Q: The target is the HK97 gp10 family phage protein from Xanthobacter tagetidis, possibly just one domain of it: MVGARRLVSPAVQRAMIETLGQAGDKTRTAVRRALWRQTAAKKYGTIVAATRSYILPAVLEYRIEAKGKGLPIEEFKGLRVTRRGVAAAPWNSARTFKRSFANGGYRARLGSARFPVRRLFGPSMPKELIKDQSAETFERTGAAEVAAILPRRVGRLMP

The starting minibinder is: MSMRERYERQLKRLAEEHGLTPEQVEKLRKIFDEYAERYEKMREEYEKYEDEEDVQPSFSLVDQPIYFPDGKSVFIFLFPFSLSFKKNQ

Folding the sequences together gives this model.
Amino acid sequence: MVGARRLVSPAVQRAMIETLGQAGDKTRTAVRRALWRQTAAKKYGTIVAATRSYILPAVLEYRIEAKGKGLPIEEFKGLRVTRRGVAAAPWNSARTFKRSFANGGYRARLGSARFPVRRLFGPSMPKELIKDQSAETFERTGAAEVAAILPRRVGRLMP
Amino acid sequence: MSMRERYERQLKRLAEEHGLTPEQVEKLRKIFDEYAERYEKMREEYEKYEDEEDVQPSFSLVDQPIYFPDGKSVFIFLFPFSLSFKKNQ
């Protein structure tokens, strides 16, 4: 257990929670934007639906989580059906999938035989949340937003 | 920039702003080191479950007041990483 947090006034404690909420929300937005660019999802709403945030006031924690499986390839930019197969640009990296085709969805044969087949998927939001630009944005923006907000909310209450 | 590097930046800022003694700086560094180690360990643990569909990684911002015996207080921010498992309980 860290420090004597219970020694601060209720007003200061509330201000610390509000600081964390405000800084956290701004950090969450920046992370969602980074994740959107990182994955090349078509819609920002896909990112919003795959992520959530909440505050834990008792421990002064703001949490950002991702959920879900790899998304169907049609959720990502660059989706096209070509003579050579299904093309898309998940991770902003254009590619055509081996042995792929459109038939009631976007699928690929696992080998040279007609079956079995599998559906084509792109990035998984849980995997992407914690790496690359998304993770870097969390670390950078979290520190910056708290530093900007805390003195205003708490400094007024500690004269 | 790594989590350790970000904590070190925070530590330098706090030391300058609050005139912290070397002993106070070292106490804060110990806390930051513990969190940085937990962060790295949890990321390594996630690699074992990376393909599990029910693993939900999270980042956290933790606001923590630290009080020193001489009456100084500082607020530190910690960036823990957590895993939770949704599957079957």

A: Every structure and outcome here is inferred from computer prediction, and none is measured.

Q: Is predicted binding to the target enhanced by the p.Phe77Met candidate?

A: No, it is greatly diminished. Phe77, on the binder's second strand, rests against Val146 in a target helix. With methionine, the complex can no longer be modelled reliably. Both side chains are hydrophobic, so the flat, rigid ring may give support that a flexible chain cannot.

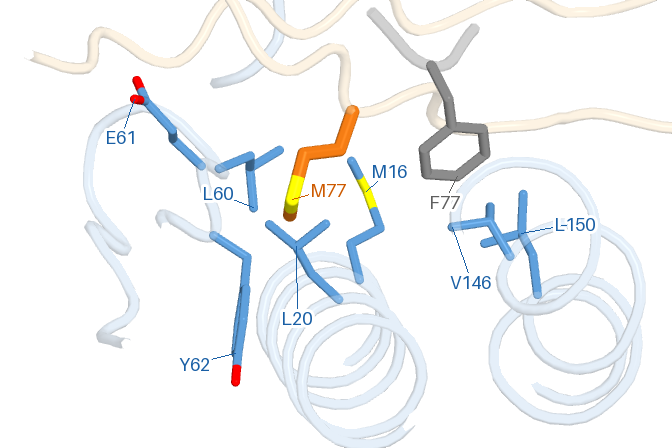
p.Phe77Met laid onto the earlier pose near target Val146 and Leu150, with the old side chain gray, the new one orange and target residues blue. Throughout, dashed lines are the polar contacts of just the one model drawn; some don't hold up in repeat predictions, and the text doesn't count them.

Q: Is p.Val62Lys likely to make the binder stickier toward the target?

A: No, likely less sticky. Val62, in the binder's first strand, touches target Glu61. Lysine might seem a natural partner for that acid, yet the candidate has no dependable placement, and the old contact doesn't explain why. One possibility is that the strand prefers a beta-branched residue.

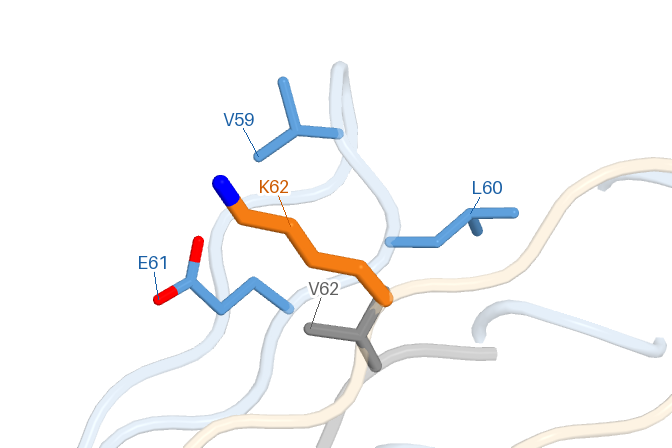
p.Val62Lys beside target Val59, Leu60 and Glu61.

Q: Is the p.Leu61Asn candidate predicted to be a stronger binder than the running best?

A: No, much weaker. The binder's Leu61 pairs its backbone with target Tyr62, joining strand to strand, while its side chain lies against target Phe138 and Gly142. With asparagine, the binding mode is uncertain. A polar amide probably pays to shed its water here and gains little in return.

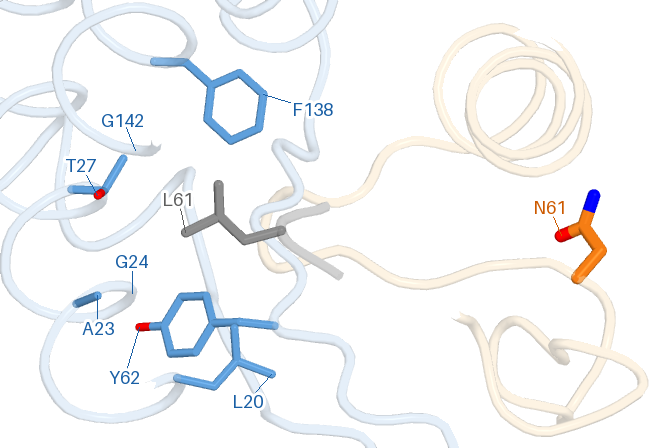
p.Leu61Asn overlaid on the earlier pose, with target Tyr62, Phe138 and Gly142.

Q: Going by the predictions, is p.Tyr46Trp something I'd regret ordering?

A: Probably; predicted binding gets worse. Tyr46, on the binder's second helix, leans on target Lys127 and Ile130. The tryptophan candidate yields no trustworthy arrangement, so I can only suggest that the larger ring fits poorly or that the hydroxyl is missed.

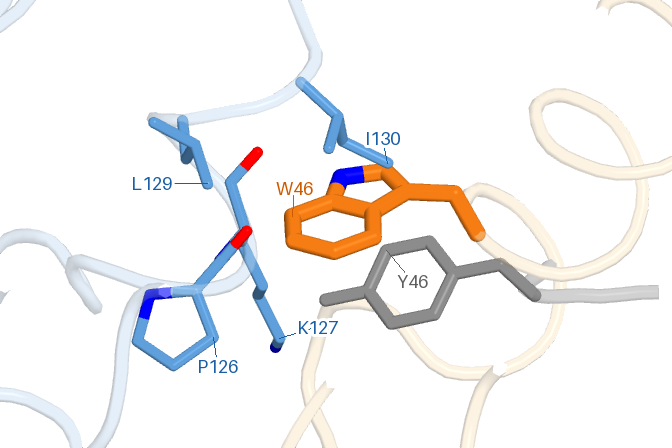
p.Tyr46Trp superimposed on the earlier pose, near target Lys127 and Ile130.

Q: Does p.Asp63Lys enhance computed binding?

A: No, it diminishes it sharply. Asp63, in the binder's first strand, makes a backbone hydrogen bond to target Leu60 and sits against target Leu20. The lysine candidate finds no convincing way to dock. A long, positively charged side chain may be hard to accommodate beside that hydrophobic surface.

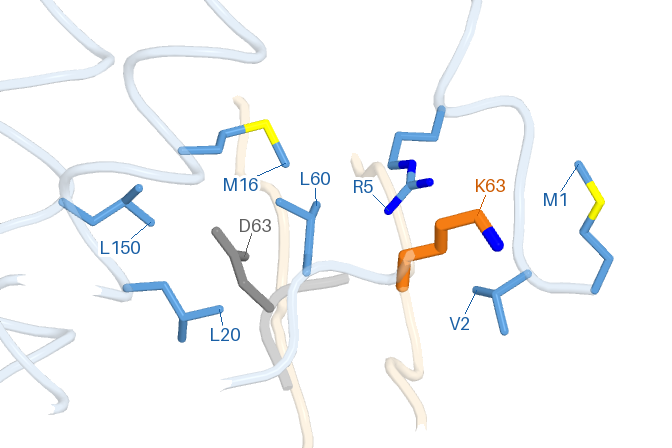
p.Asp63Lys laid onto the earlier pose, among target Arg5, Met16, Leu20 and Leu60.

Q: Are p.Leu61Arg and p.Gln64Phe together likely to make the binder stickier?

A: No, likely less sticky. The binder's Leu61 normally meets target Phe138 and Gly142, whereas Gln64, on the same strand, has no consistent target partner. The double candidate's placement is unreliable. Arginine in a nonpolar site is a plausible cause, in line with the asparagine result, but p.Gln64Phe may contribute too.

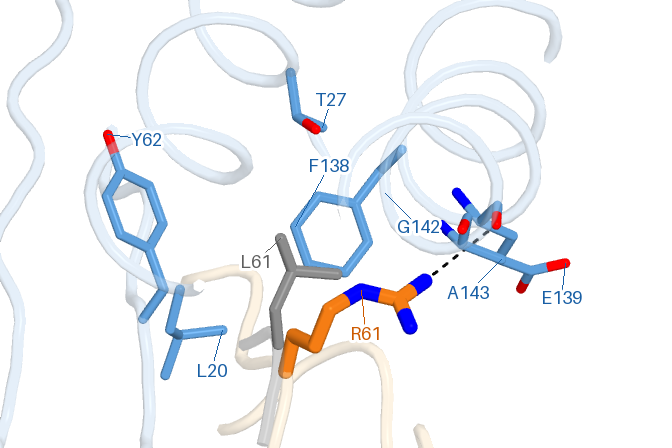
p.Leu61Arg with target Tyr62, Phe138, Glu139 and Gly142.

Q: Is the p.Phe59Ser candidate expected to bind more strongly than the running best?

A: No, far more weakly. Phe59, in the binder's first strand, hydrogen-bonds through its backbone to target Ile64 and nestles among target Leu129, Ile130, Ala135 and Phe138. With serine, no credible complex emerges. Such a small, polar side chain presumably leaves this hydrophobic pocket unfilled.

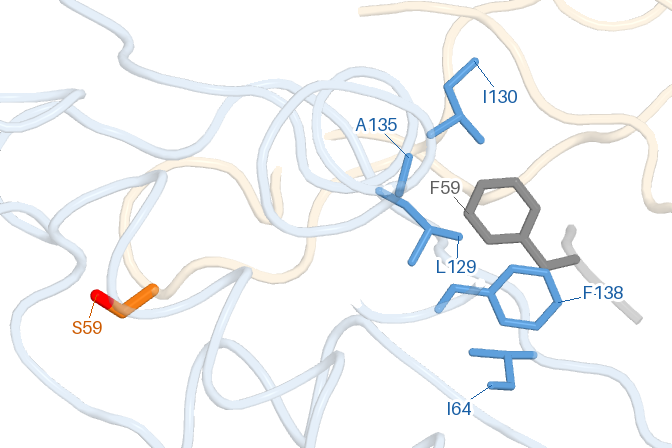
p.Phe59Ser overlaid on the earlier pose, with target Ile64, Leu129, Ile130, Ala135 and Phe138.

Q: Would I regret ordering p.Phe75Leu with p.Phe77Leu, as far as predicted binding goes?

A: Probably; it gets worse. On the binder's second strand, Phe75 covers target Met16, Leu150, Val154 and Met158, and Phe77 meets target Val146. With leucine at both, the docking is uncertain. The patch stays hydrophobic, so a change of shape may be responsible, though this pair cannot show which position matters.

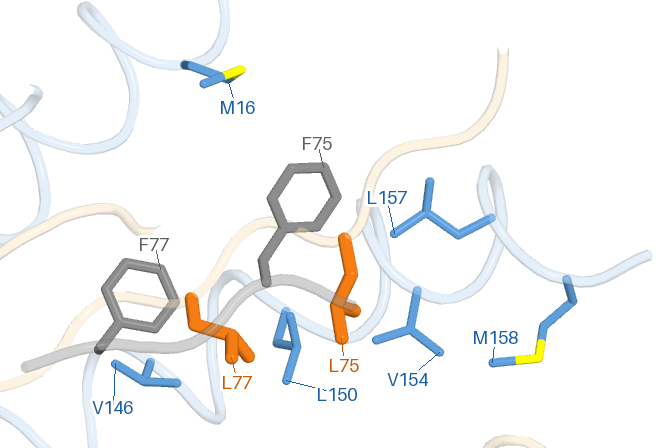
p.Phe75Leu and p.Phe77Leu near target Met16, Val146, Leu150, Val154 and Met158.

Q: Is modelled binding enhanced by p.Phe75Leu alone?

A: No, it is greatly diminished. Exchanging the ring that spans target Met16, Leu150, Val154 and Met158 for leucine is enough to unsettle the predicted complex in this background. The contacts don't explain why the double candidate suffers less, and with neither reliably placed, I wouldn't call that a rescue.

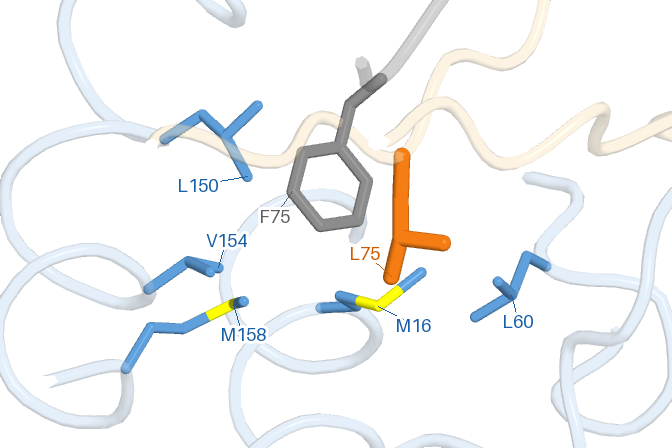
p.Phe75Leu superimposed on the earlier pose, with target Met16, Leu150, Val154 and Met158.

Q: Is p.Val55Leu likely to make the binder stickier?

A: Yes, likely stickier, and it becomes the running best. Neither valine nor leucine at this position in the binder's first strand holds a lasting target contact, so the effect appears indirect.

Elsewhere, binder Arg43 gains a salt bridge with target Glu139, binder Tyr46 gains a backbone hydrogen bond to target Lys127, and binder Glu47 reaches target Ile130. Binder Glu53 loses its salt bridge with target Lys69, and binder Phe75 leaves target Leu150. The binder may be seated a little differently.

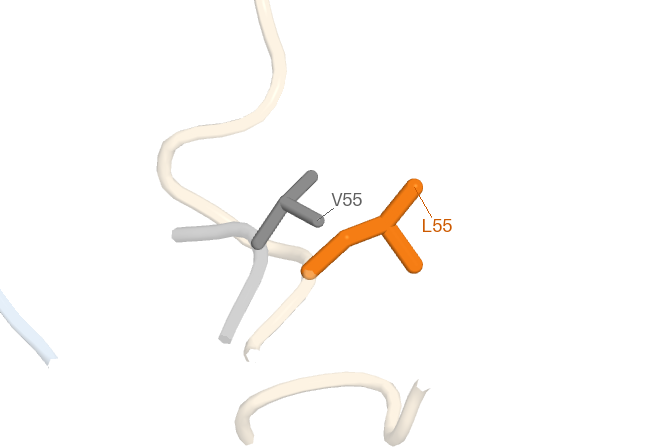
p.Val55Leu, with no target residue close enough to be drawn.

Q: With p.Val55Leu carried forward, is the p.Tyr67Asn candidate a stronger predicted binder than the running best?

A: No, about equivalent, so it isn't kept. Tyr67, in the binder's first strand, lies against target Arg6, while asparagine only grazes target Leu7. Binder Glu53 regains its salt bridge with target Lys69 as binder Arg43 loses its own with target Glu139, and some packing shifts too. The ring seems dispensable, or these changes offset its loss.

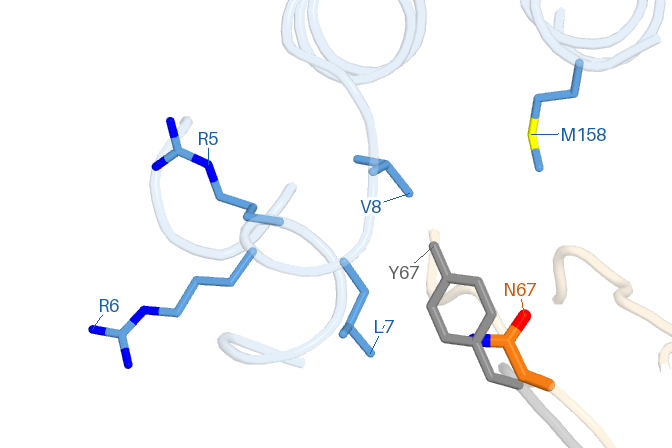
p.Tyr67Asn near target Arg5, Arg6, Leu7 and Val8.

Q: Is p.Pro57Ile with p.Asp63Leu an order I'd regret, judging by the predictions?

A: No, it greatly improves predicted binding, and both substitutions join p.Val55Leu in the running best. Both lie in the binder's first strand. Pro57 touches target Pro126 and Ile130; isoleucine keeps the Pro126 contact and adds a backbone hydrogen bond with target Ala66. Proline lacks a backbone NH, so replacing it plausibly lets the strands pair further.

Leu63 retains the aspartate's backbone bond to target Leu60 and its contacts with target Met16 and Leu20, and it also reaches target Leu150. An uncharged side chain should suit that greasy patch better than aspartate or lysine.

Beyond these sites, binder Asp51 gains a backbone bond with target Gly70 and binder Asp54 meets target Gly68, while the salt bridge from binder Arg43 to target Glu139 disappears. Neither substitution appears alone, so the credit belongs to the pair.

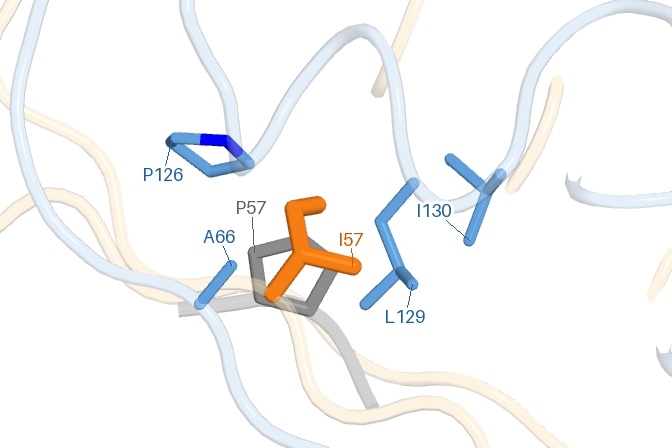
p.Pro57Ile with target Ala66, Pro126, Leu129 and Ile130.

Q: On that background, is predicted binding enhanced by p.Phe59Leu?

A: No, it is essentially unaltered, and the running best stands. Binder Phe59 here contacts target Ile130, Ala135, Phe138 and Glu139. Leucine keeps the backbone bond to target Ile64 and settles against target Leu129 and Phe138. Hydrogen bonds to target Lys127 pass from binder Tyr46 and Tyr49 to Glu50 and Glu52. Given serine's earlier result, the pocket seems to need hydrophobic bulk, though not necessarily a ring.

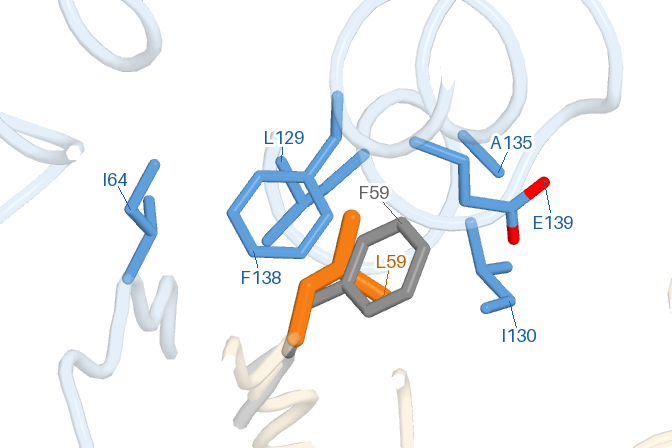
p.Phe59Leu among target Ile64, Leu129, Ile130 and Phe138.

Q: Is p.Phe59Leu combined with p.Phe75Pro likely to make the binder stickier?

A: No, likely unchanged, so neither is kept. Binder Leu59 again bonds to target Ile64 and touches target Leu129 and Phe138, this time with Ile130. Binder Pro75 holds on to target Leu150 and Met158 but gives up the phenylalanine's contacts with Met16 and Val154.

The contacts don't explain why proline is tolerated when leucine at 75 was so costly. Perhaps the revised first strand makes the binder less dependent on this position.

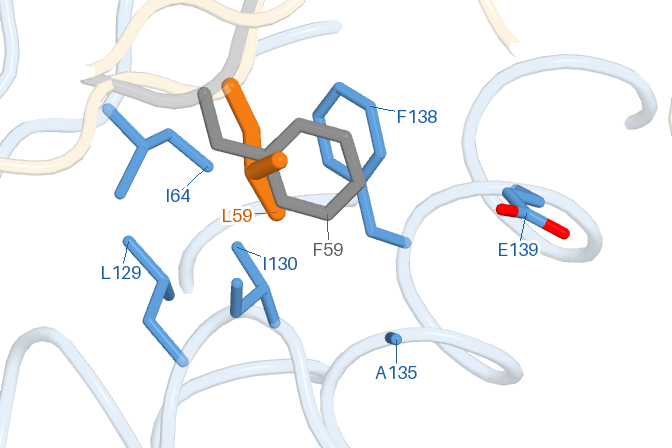
p.Phe59Leu in the double candidate, with target Ile64, Leu129, Ile130 and Phe138.

Q: Is the candidate with p.Asp51Ala and p.Val62Ile computed to be stronger than the running best?

A: No, about equivalent, and it isn't adopted. Asp51, in a binder loop, bonds to the backbone of target Gly70 and touches target Trp91, but it also sits near the like-charged target Glu128. Alanine only brushes target Lys69 and Gly70, so lost contacts and relieved repulsion may cancel. Binder Ile62 meets target Glu61 just as valine does, consistent with a beta-branched residue suiting that position.

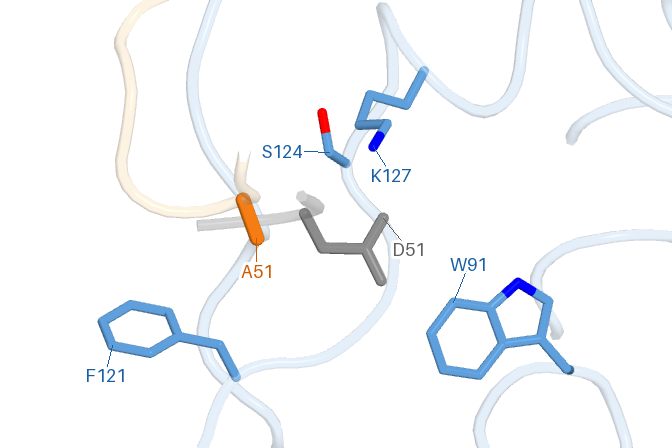
p.Asp51Ala with target Trp91, Phe121, Ser124 and Lys127.

Q: Which design is best overall?

A: The one carrying p.Val55Leu, p.Pro57Ile and p.Asp63Leu. It has a confidently modelled interface and is predicted to bind far better than the start.

Its sequence is: MSMRERYERQLKRLAEEHGLTPEQVEKLRKIFDEYAERYEKMREEYEKYEDEEDLQISFSLVLQPIYFPDGKSVFIFLFPFSLSFKKNQ

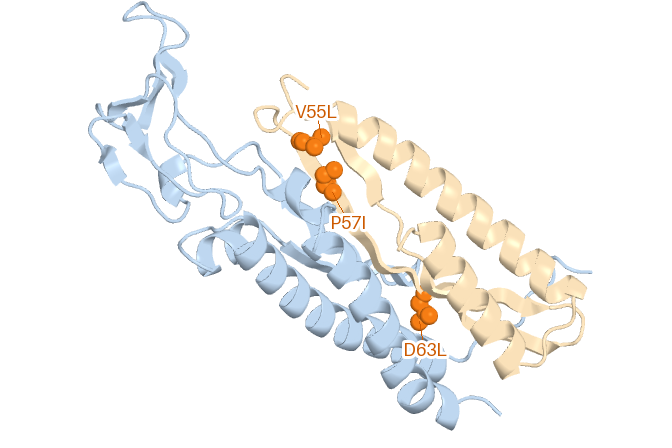
The whole final complex, with the target pale blue, the binder pale orange and the side chains that differ from the start as orange spheres.

Q: What does this target want from a binder?

A: The predictions favor a binder strand whose backbone pairs with the target from Leu60 to Gly68, with hydrophobic side chains facing the neighboring helices. In the binder, that means phenylalanine or leucine at 59 against target Phe138, leucine at 61 near target Gly142, and isoleucine at 57 together with leucine at 63. Leucine at 55 seems to help indirectly, and valine or isoleucine suits 62.

They also favor keeping binder Tyr46 against target Lys127 and Ile130, and binder Phe77 against target Val146. Phenylalanine is the cautious choice at 75, although proline is tolerated in a later background. Binder positions 51 and 67 look more forgiving.

The changes to avoid, on these predictions, are small polar or positively charged side chains at the hydrophobic sites 59, 61 and 63, lysine at 62, and the seemingly mild swaps to tryptophan at 46, leucine at 75 or methionine at 77.